A Helical Minibinder at the Strand Surface of Ribosomal Protein bL21

The target is bL21, a protein of the large ribosomal subunit, from Bacillota. The site is a surface of β-strands and adjoining loops, where hydrophobic side chains lie beside polar groups and accessible backbone. All structures and binding effects described here are computed, and none has been measured.

Target sequence: MYAVIQTGGKQYKVTNDEVIFIEKLDAEANDTVTFDVVAVGTDNGIKVGTPLVEGAKVTGEVVKNGKGKKIRVCTYKPKKGEKRAKGHRQPYTQVKITSIEA

Starting binder, 91 residues: SILMEVLEVKAQIEGIIEKLKRMARRGEARRAMRDLMMPYNAFLILSEDMVREGRSEGELREVKRILMELRDKFMKAMRKIREMERREAHQ

A model of the two together, with the target as the first chain:
């Protein structure tokens, strides 16, 4: 059994007991969070939401908030119309999936 | 089999697209476009898995053909609904 969840403008395919790294939530370690379900896969087939799968529920527990590895960005003097980039670490929330109900 | 799962997904997506086209024709095109994007993105994720699960070259070819057909149906629906959305904005 798996689910496709929607959170933070992104979608993630998840299974029970999986630990995932998602867009940062306004939540703290040990908080319980629930996610919208856009699709679910079971032994009985695949159900796609319209846009969400009615009756489906995915629950997770926040492990921690953090930032990704530092990435080195070649920074040069910006030209008009170019994005300036510098050292960046993507904020994330680490979540353990505790239940998928479909 | 994976082919049976793909056919079941195809039927569901065709139903979703028709529902959202009807919603757009009733004057809710902006909502219909928003509601279409979630199953579209889920479809892209599922498509990657379905191709990976193919067991034979023949099965894989048929799965890919169906998934390409569905992607085309999504794109066509998005263009139609976006056109309706533009007309509503000029009302």
């Amino acid at each position: 059994m798996y689910a496709v969840i929607q959170t933070g403008g992104k979608q993630y395919k998840v299974t029970n007991d999986e630990v995932i790294f998602i867009e940062k939530l306004d939540a703290e370690a040990n908080d319980t969070v629930t996610f919208d379900v856009v699709a679910v896969g079971t032994d009985n087939g695949i159900k796609v939401g319209t846009p969400l799968v009615e009756g489906a529920k995915v629950t997770g527990e926040v492990v921690k908030n953090g930032k990704g590895k530092k990435i080195r960005v070649c920074t040069y003097k910006p030209k008009k119309g170019e994005k300036r980039a510098k050292g960046h670490r993507q904020p994330y929330t680490q979540v353990k999936i505790t239940s998928i109900e479909a | 089999s994976i082919l049976m799962e793909v056919l079941e997904v195809k039927a569901q997506i065709e139903g979703i697209i028709e529902k959202l086209k009807r919603m757009a024709r009733r004057g809710e095109a902006r909502r219909a476009m928003r509601d279409l994007m979630m199953p579209y993105n889920a479809f892209l994720i599922l498509s990657e898995d379905m191709v990976r699960e193919g067991r034979s070259e023949g099965e894989l070819r048929e799965v890919k053909r169906i998934l390409m057909e569905l992607r085309d149906k999504f794109m066509k629906a998005m263009r139609k609904i976006r056109e309706m959305e533009r007309r509503e904005a000029h009302q």

The binder meets the site with two helices. On helix 1, Glu5 and Val9 rest against target Ile46, Gln12 hydrogen-bonds to the backbone of target Ile46 and Val48, and Ile16 lies on target Val48 and Thr50. On helix 2, Asp35, Met38 and Pro39 gather around target Pro51, while Ala42, Ile45, Leu46 and Asp49 run along the strands. Each mutant is made from, and compared with, the best design so far, called the reference.

In the model, Ala42→Arg appears to leave the binder far worse at binding the target. Ala42 sits close to the strands, its backbone hydrogen-bonded to target Gln11. With arginine there, no reliable binding arrangement emerges. A long, charged side chain probably cannot fit where a methyl group did, and the starting design remains the reference.

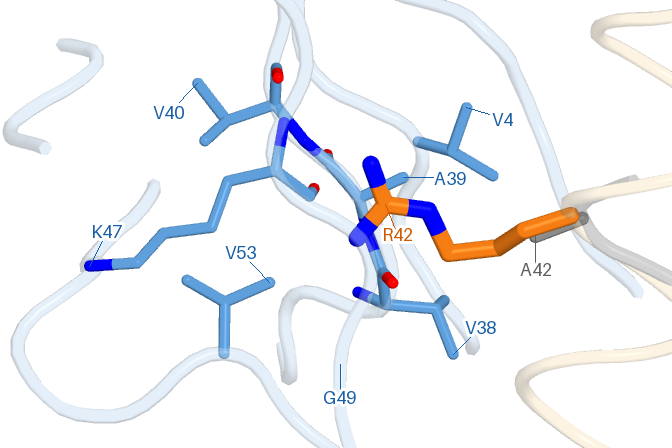
Ala42→Arg is laid onto the earlier design's pose, with the old side chain gray, the new one orange, and target residues including Val4, Val38 and Ala39 blue. In every panel, a dashed line is a polar contact in that particular model; the description keeps to bonds found in a majority of the models.

With Leu46→Phe, the binder likely ranks far below the reference. Leucine lies against target Tyr2, whereas the mutant cannot be placed on the target with confidence. Both side chains are hydrophobic, so the bulk and flat shape of the ring are the more plausible problem. Leucine stays.

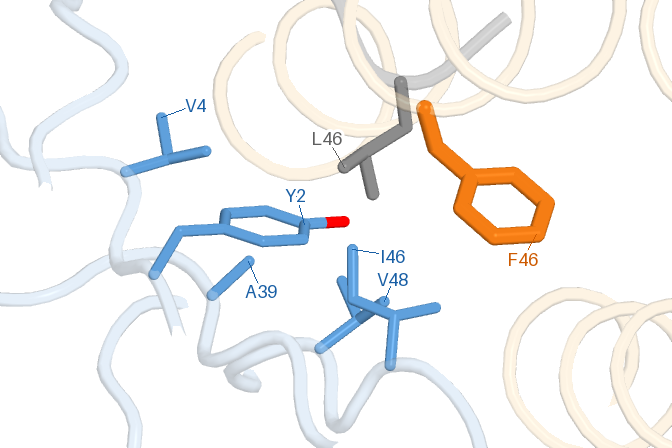
Leu46→Phe is shown with target Tyr2, Val4, Ala39 and Ile46.

In the mutant combining Asp35→Asn and Pro39→Ser, the binder's predicted hold on the target is stronger. Asn35 keeps the contact with target Pro51 while shedding a negative charge. Ser39 only grazes target Gly49 and Pro51, where proline rested against the latter. Elsewhere, binder Gln12 gains packing against target Val48, and binder Leu46 against target Ala39 and Ile46, while Glu5 eases off target Ile46 and Met38 off target Val38. Removing a proline may let helix 2 settle more favorably, but neither edit is tested alone. Both pass into the new reference.

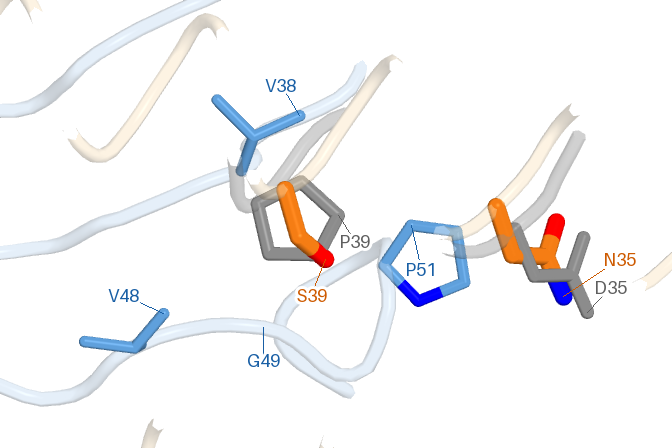
Asp35→Asn and Pro39→Ser appear beside target Val38, Gly49 and Pro51.

The mutant carrying Val9→Ala and Gln12→Trp is predicted to lose much of its affinity. In the reference, Val9 covers target Ile46 and Val48, and Gln12 hydrogen-bonds to their backbone. The mutant has no dependable placement. Alanine offers less hydrophobic surface, and tryptophan cannot both donate and accept hydrogen bonds as an amide does, so either could be responsible. Neither is kept.

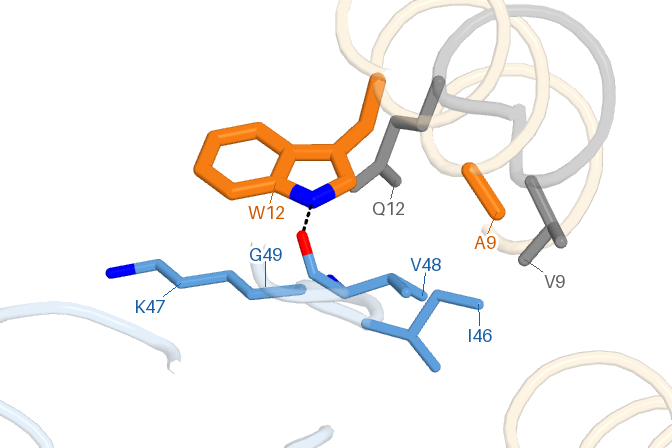
Val9→Ala and Gln12→Trp are drawn with target Ile46, Lys47, Val48 and Gly49.

By prediction, the Met38→Gly mutant should bind far less avidly than the reference. Methionine spans target Gln6 and Pro51, and its backbone hydrogen-bonds to target Gln11. With glycine, the model finds no convincing complex. The edit removes the packing side chain and may also loosen helix 2, so methionine's value could be twofold. It is retained.

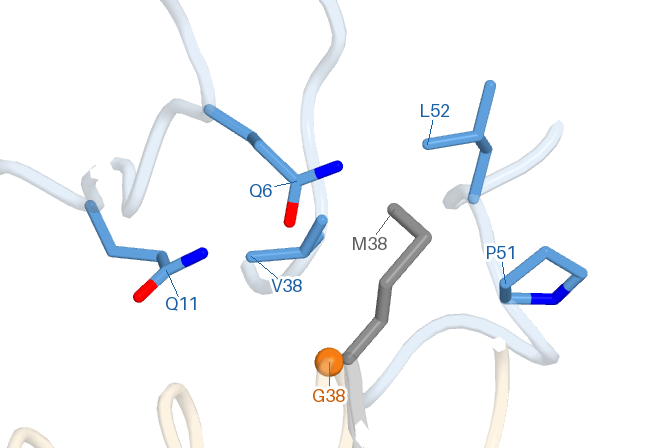
Met38→Gly is shown among target Gln6, Gln11, Val38 and Pro51.

For the mutant with Lys19→Thr, Ser39→Leu and Leu46→Ala, computed affinity is sharply down. Binder Lys19 and Ser39 only brush the target loop, but Leu46 nestles among target Tyr2, Ala39 and Ile46. The mutant's position is uncertain. Emptying that hydrophobic patch is a plausible cause, though crowding by the new leucine could also contribute. All three edits are dropped.

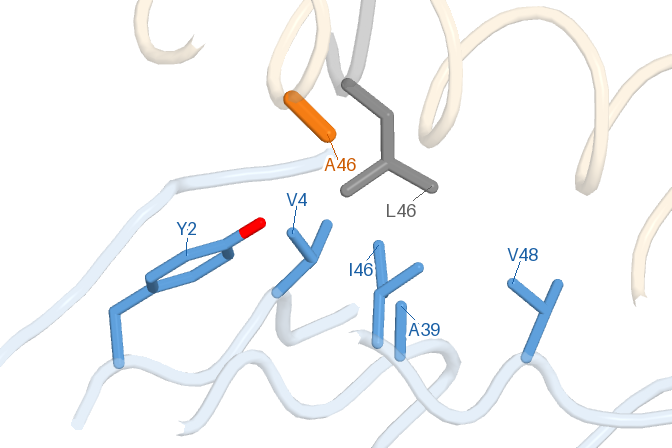
Leu46→Ala is drawn with target Tyr2, Ala39 and Ile46.

Together, Ile16→Tyr, Leu46→His and Asp49→Glu appear to make the modelled binder much poorer at binding, and the reference stands. The edits alter the packing on target Val48 and Thr50, the patch around target Tyr2, and the salt bridge to target Lys13. No trustworthy complex results. Polar rings may suit these surfaces less than aliphatic chains do, and glutamate carries its charge farther out, but the effects cannot be separated.

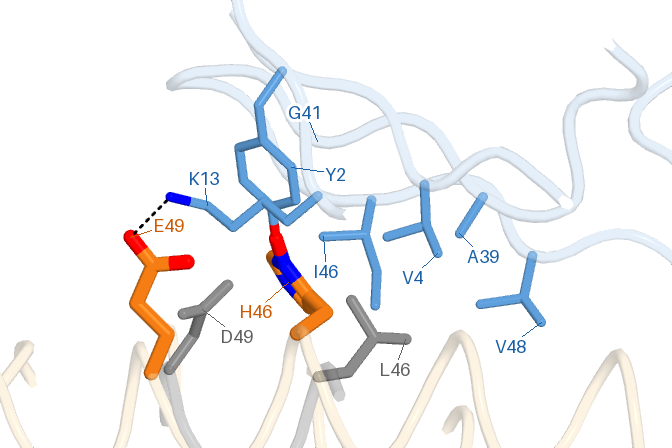
Leu46→His and Asp49→Glu appear with target Tyr2, Lys13, Ala39 and Ile46.

With Glu5→Asp and Met38→Arg, the binder is expected to rank far below the reference. Asp5 settles on target Ile46, which glutamate only skimmed. Arg38 keeps methionine's contacts, adds a hydrogen bond to target Gln6 and reaches target Val38. These contacts do not explain the loss, although partly burying a charge may cost more than they return. Both edits are discarded.

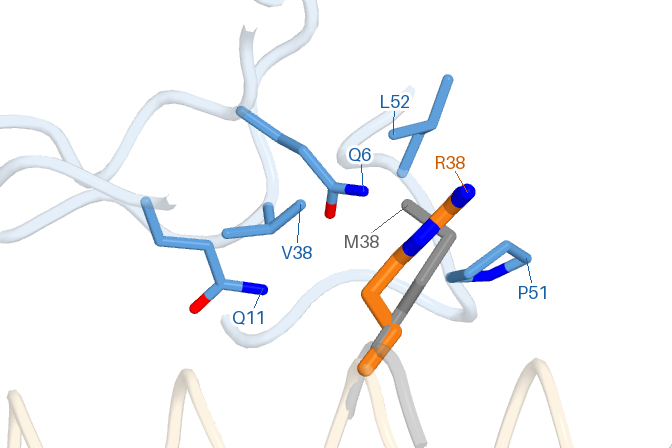
Met38→Arg is shown with target Gln6, Gln11, Val38 and Pro51.

In the mutant with Met37→Asn, Lys73→Glu and Arg82→Leu, the computed hold on the target is essentially unchanged. Binder position 37 on helix 2 and positions 73 and 82 on helix 3 make no lasting target contact before or after, which probably explains why even a charge reversal is tolerated. The edits are not carried forward.

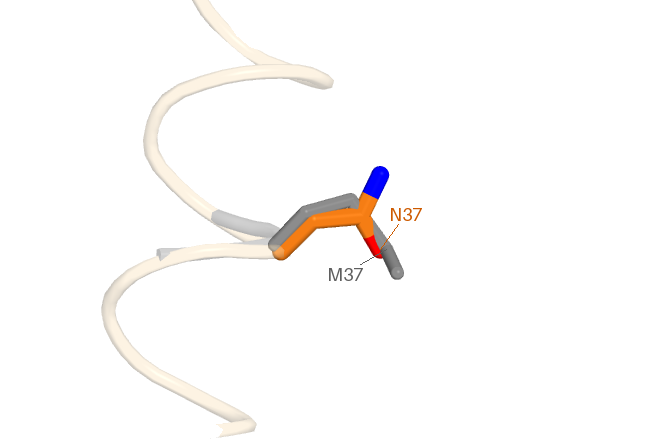
Met37→Asn is shown with no target residue near enough to draw.

The Met33→Leu mutant roughly keeps its predicted affinity. This edit exchanges one hydrophobic, helix-friendly side chain for another on helix 2, and neither engages the target consistently. The reference is unchanged.

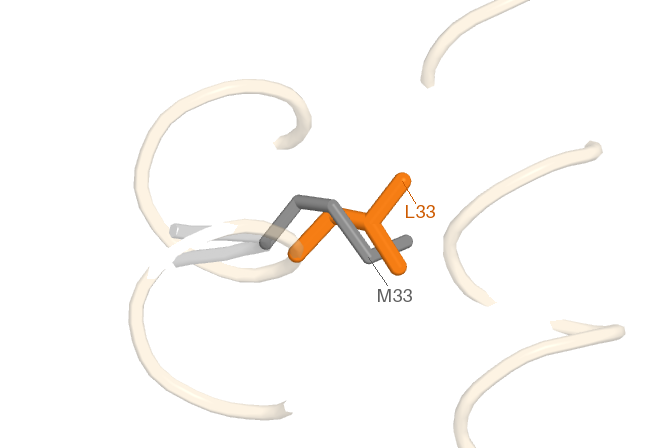
Met33→Leu appears without target residues, none being close enough to draw.

The Ile45→Phe mutant is expected to bind much less avidly than the reference. Isoleucine rests on target Val4 and Gln11, while phenylalanine keeps the first and trades the second for target Lys13. The backbone hydrogen bonds from binder Met38 and Ala42 to target Gln11 disappear, as does the contact of Leu46 with target Tyr2. The ring seems to lever helix 2 out of its seat, and isoleucine stays.

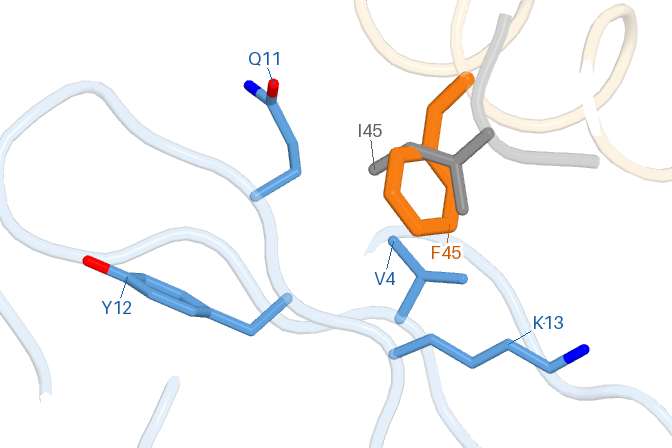
Ile45→Phe is drawn against target Val4, Gln11, Tyr12 and Lys13.

For Ile16→Gln, predicted affinity is down. Glutamine keeps isoleucine's contact with target Thr50 but loses target Val48. Binder Gln12 also gives up its hydrogen bond to target Ile46 and its packing on target Val48, touching target Thr50 instead. New contacts from Glu5 to target Gly45 and from Met38 to target Val38 evidently do not compensate. A polar side chain here may disturb Gln12, one helical turn away. The edit is set aside.

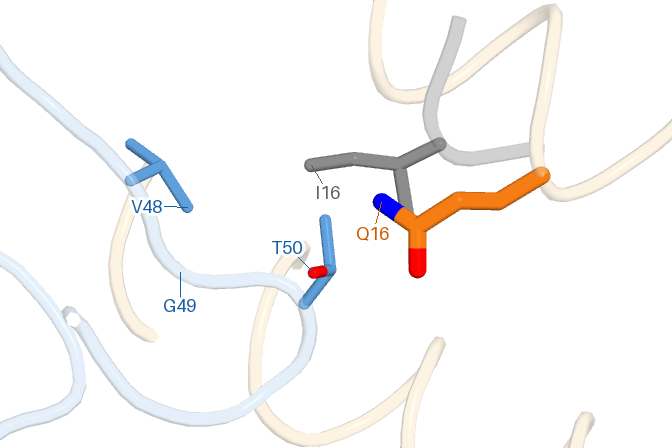
Ile16→Gln is shown beside target Val48, Gly49 and Thr50.

In the model, Leu46→Val appears to weaken binding greatly. Valine still touches target Ala39 and Ile46 but no longer reaches target Tyr2, and the binder shifts. Its Ser39, Ala42 and Phe43 find new contacts with target Gly49, Val4 and Ile46 respectively, while Val9 leaves target Ile46 and Gln12 loses its hydrogen bonds to the target backbone. Leucine, which is retained, seems to have the length and shape to keep both helices in register.

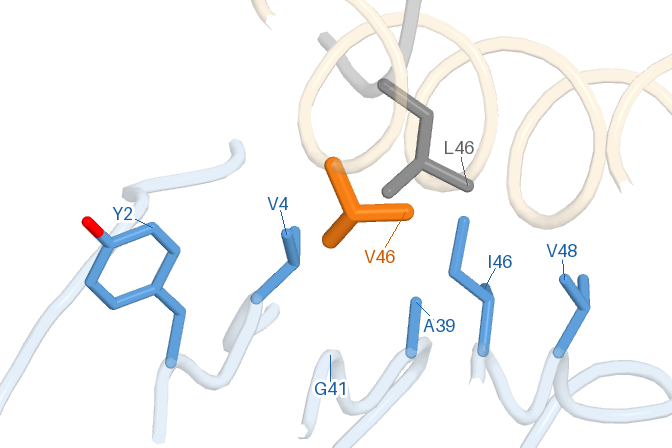
Leu46→Val appears among target Tyr2, Val4, Ala39 and Ile46.

With Asn41→Thr, the binder likely ranks above the reference in predicted binding. Asparagine at this helix 2 position hardly meets target Gln11, whereas threonine lies against it. The compact, branched side chain may steady that glutamine, which also hydrogen-bonds to the binder's backbone. This mutant becomes the reference.

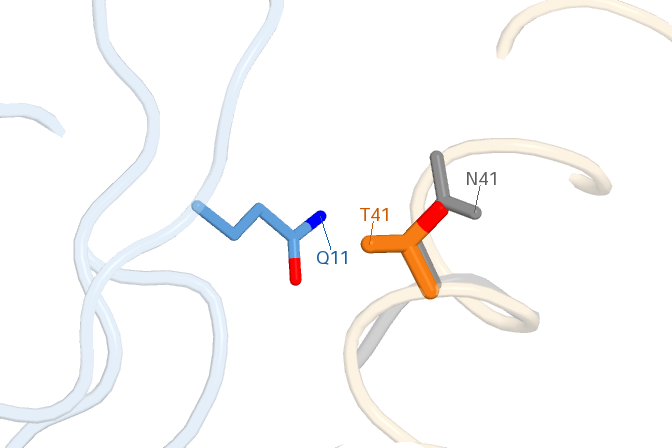
Asn41→Thr is shown next to target Gln11.

In the mutant combining Gln12→Phe, Ala42→Asn and Asp49→Gln, the modelled hold is far weaker, and no bound arrangement is well supported. Phenylalanine cannot supply glutamine's hydrogen bonds to the target backbone. Asparagine may crowd target Val38, on which Ala42 now rests, and neutral glutamine cannot form the salt bridge with target Lys13. Any of these could matter, and none is adopted.

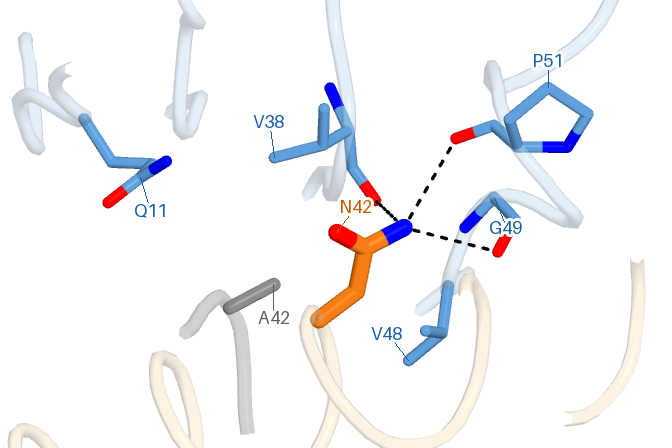
Ala42→Asn is drawn with target Gln11, Val38 and Val48.

The mutant with Gln12→Tyr, Asn35→Val and Thr41→Gly suffers a large loss of predicted affinity. Tyrosine lies on target Lys47 and Val48 without glutamine's hydrogen bonds, valine preserves the contact with target Pro51, and glycine scarcely reaches target Gln11. Binder Met38 regains target Val38, but both it and Ala42 lose their backbone bonds to target Gln11. Lost hydrogen bonding on both helices is a likely explanation, and the reference stands.

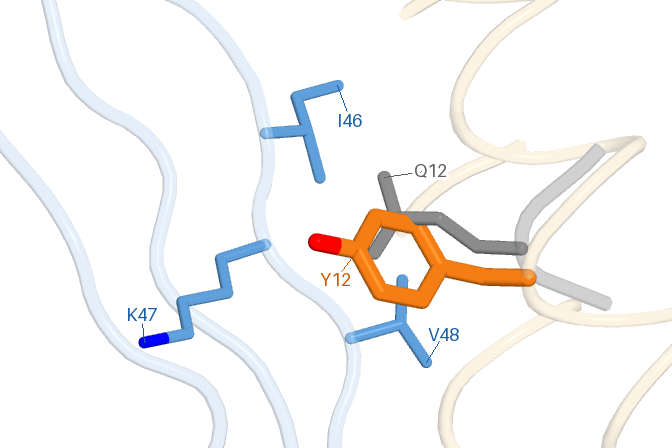
Gln12→Tyr appears alongside target Ile46, Lys47 and Val48.

The mutant carrying Met38→Gly, Thr41→Asp and Asp49→Pro is expected to bind far less avidly, and it cannot be positioned reliably. The replaced side chains supplied packing on target Gln6, Pro51 and Gln11 and the salt bridge to target Lys13. Met38→Gly was already very damaging alone, and proline may further distort helix 2, so little can be concluded about Thr41→Asp. The edits are dropped.

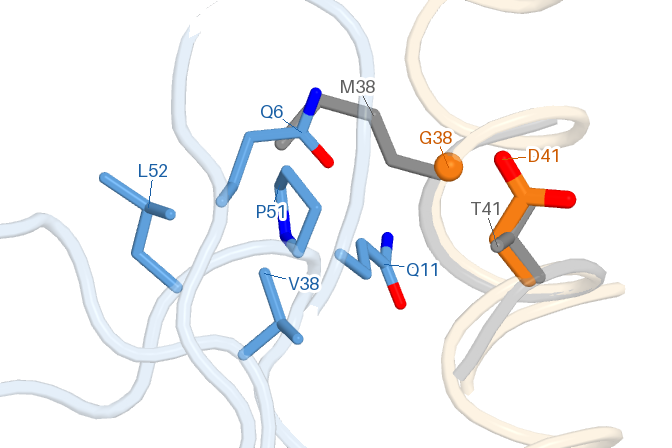
Met38→Gly and Thr41→Asp are laid onto the earlier design's pose near target Gln6, Gln11 and Pro51.

For Ile16→Val with Arg55→Lys and Arg79→Lys, computed affinity is about level. Valine keeps target Thr50 and loses target Val48, while binder positions 55, in a loop, and 79, on helix 3, remain without stable target contact. Glutamine at position 16 lost the same contact and fared worse, which suggests that nonpolar character matters more there than reach. The reference stays.

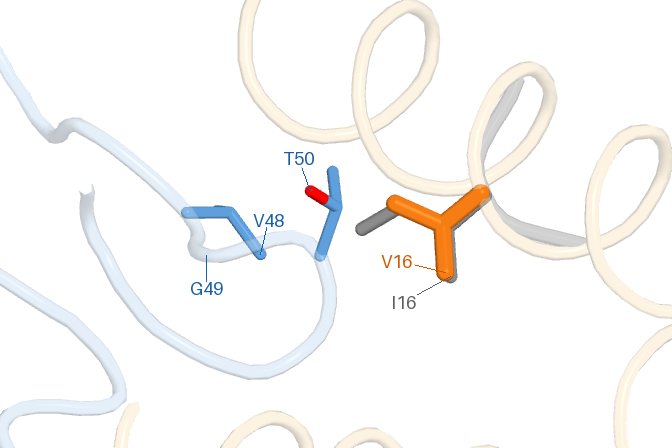
Ile16→Val is shown with target Val48, Gly49 and Thr50.

In the model, Ile13→Tyr, Ile16→Val and Arg26→Glu together appear to leave the binder better at binding. On helix 1, Tyr13 now leans on target Val48, whereas isoleucine had no steady partner. Val16 again keeps only target Thr50, and position 26 stays out of contact. The tyrosine is the likeliest contributor, covering a hydrophobic residue that valine no longer reaches, but no mutant isolates it. All three edits are kept.

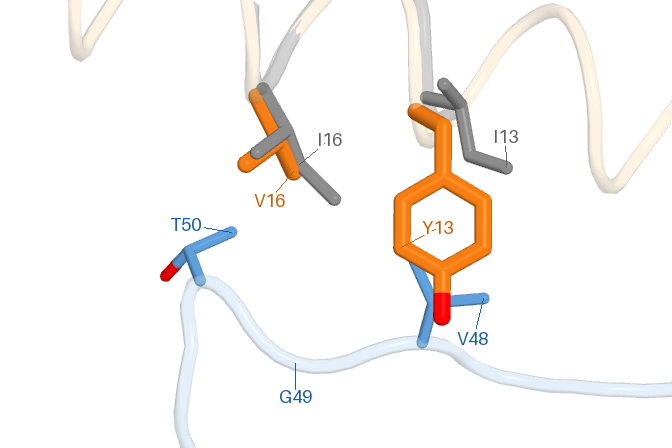
Ile13→Tyr and Ile16→Val are drawn with target Val48, Gly49 and Thr50.

This last mutant is the best design overall, carrying Ile13→Tyr, Ile16→Val, Arg26→Glu, Asp35→Asn, Pro39→Ser and Asn41→Thr. It is predicted to bind far better than the starting design, and its interface is modelled with confidence.

Final binder: SILMEVLEVKAQYEGVIEKLKRMAREGEARRAMRNLMMSYTAFLILSEDMVREGRSEGELREVKRILMELRDKFMKAMRKIREMERREAHQ

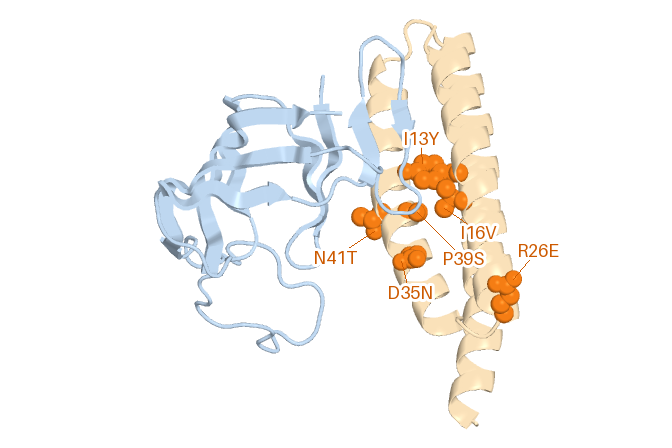
The final complex is shown with the target pale blue, the binder pale orange, and side chains that differ from the start as orange spheres.

The predictions favor a binder that combines hydrogen bonding with closely sized hydrophobic side chains. On helix 1, this means glutamine at position 12 to pair with the backbone of target Ile46 and Val48, flanked by valine at 9 and isoleucine or valine at 16. Tyrosine at 13 adds cover for target Val48 in the best design. Every mutant with an aromatic residue at 12 fares badly, though each carries other edits.

On helix 2, the predictions favor methionine at 38 against target Gln6 and Pro51, threonine at 41 and a small alanine at 42 beside target Gln11, isoleucine at 45 on target Val4, and leucine at 46 reaching target Tyr2. Asparagine at 35 and serine at 39 are favored as a pair, and aspartate at 49 supplies a salt bridge to target Lys13, although its separate worth is untested. Edits away from the interface show no clear benefit. The changes to avoid are glycine and probably arginine at 38, added bulk at 42 or 45, a shorter or aromatic side chain at 46, and glutamine at 16.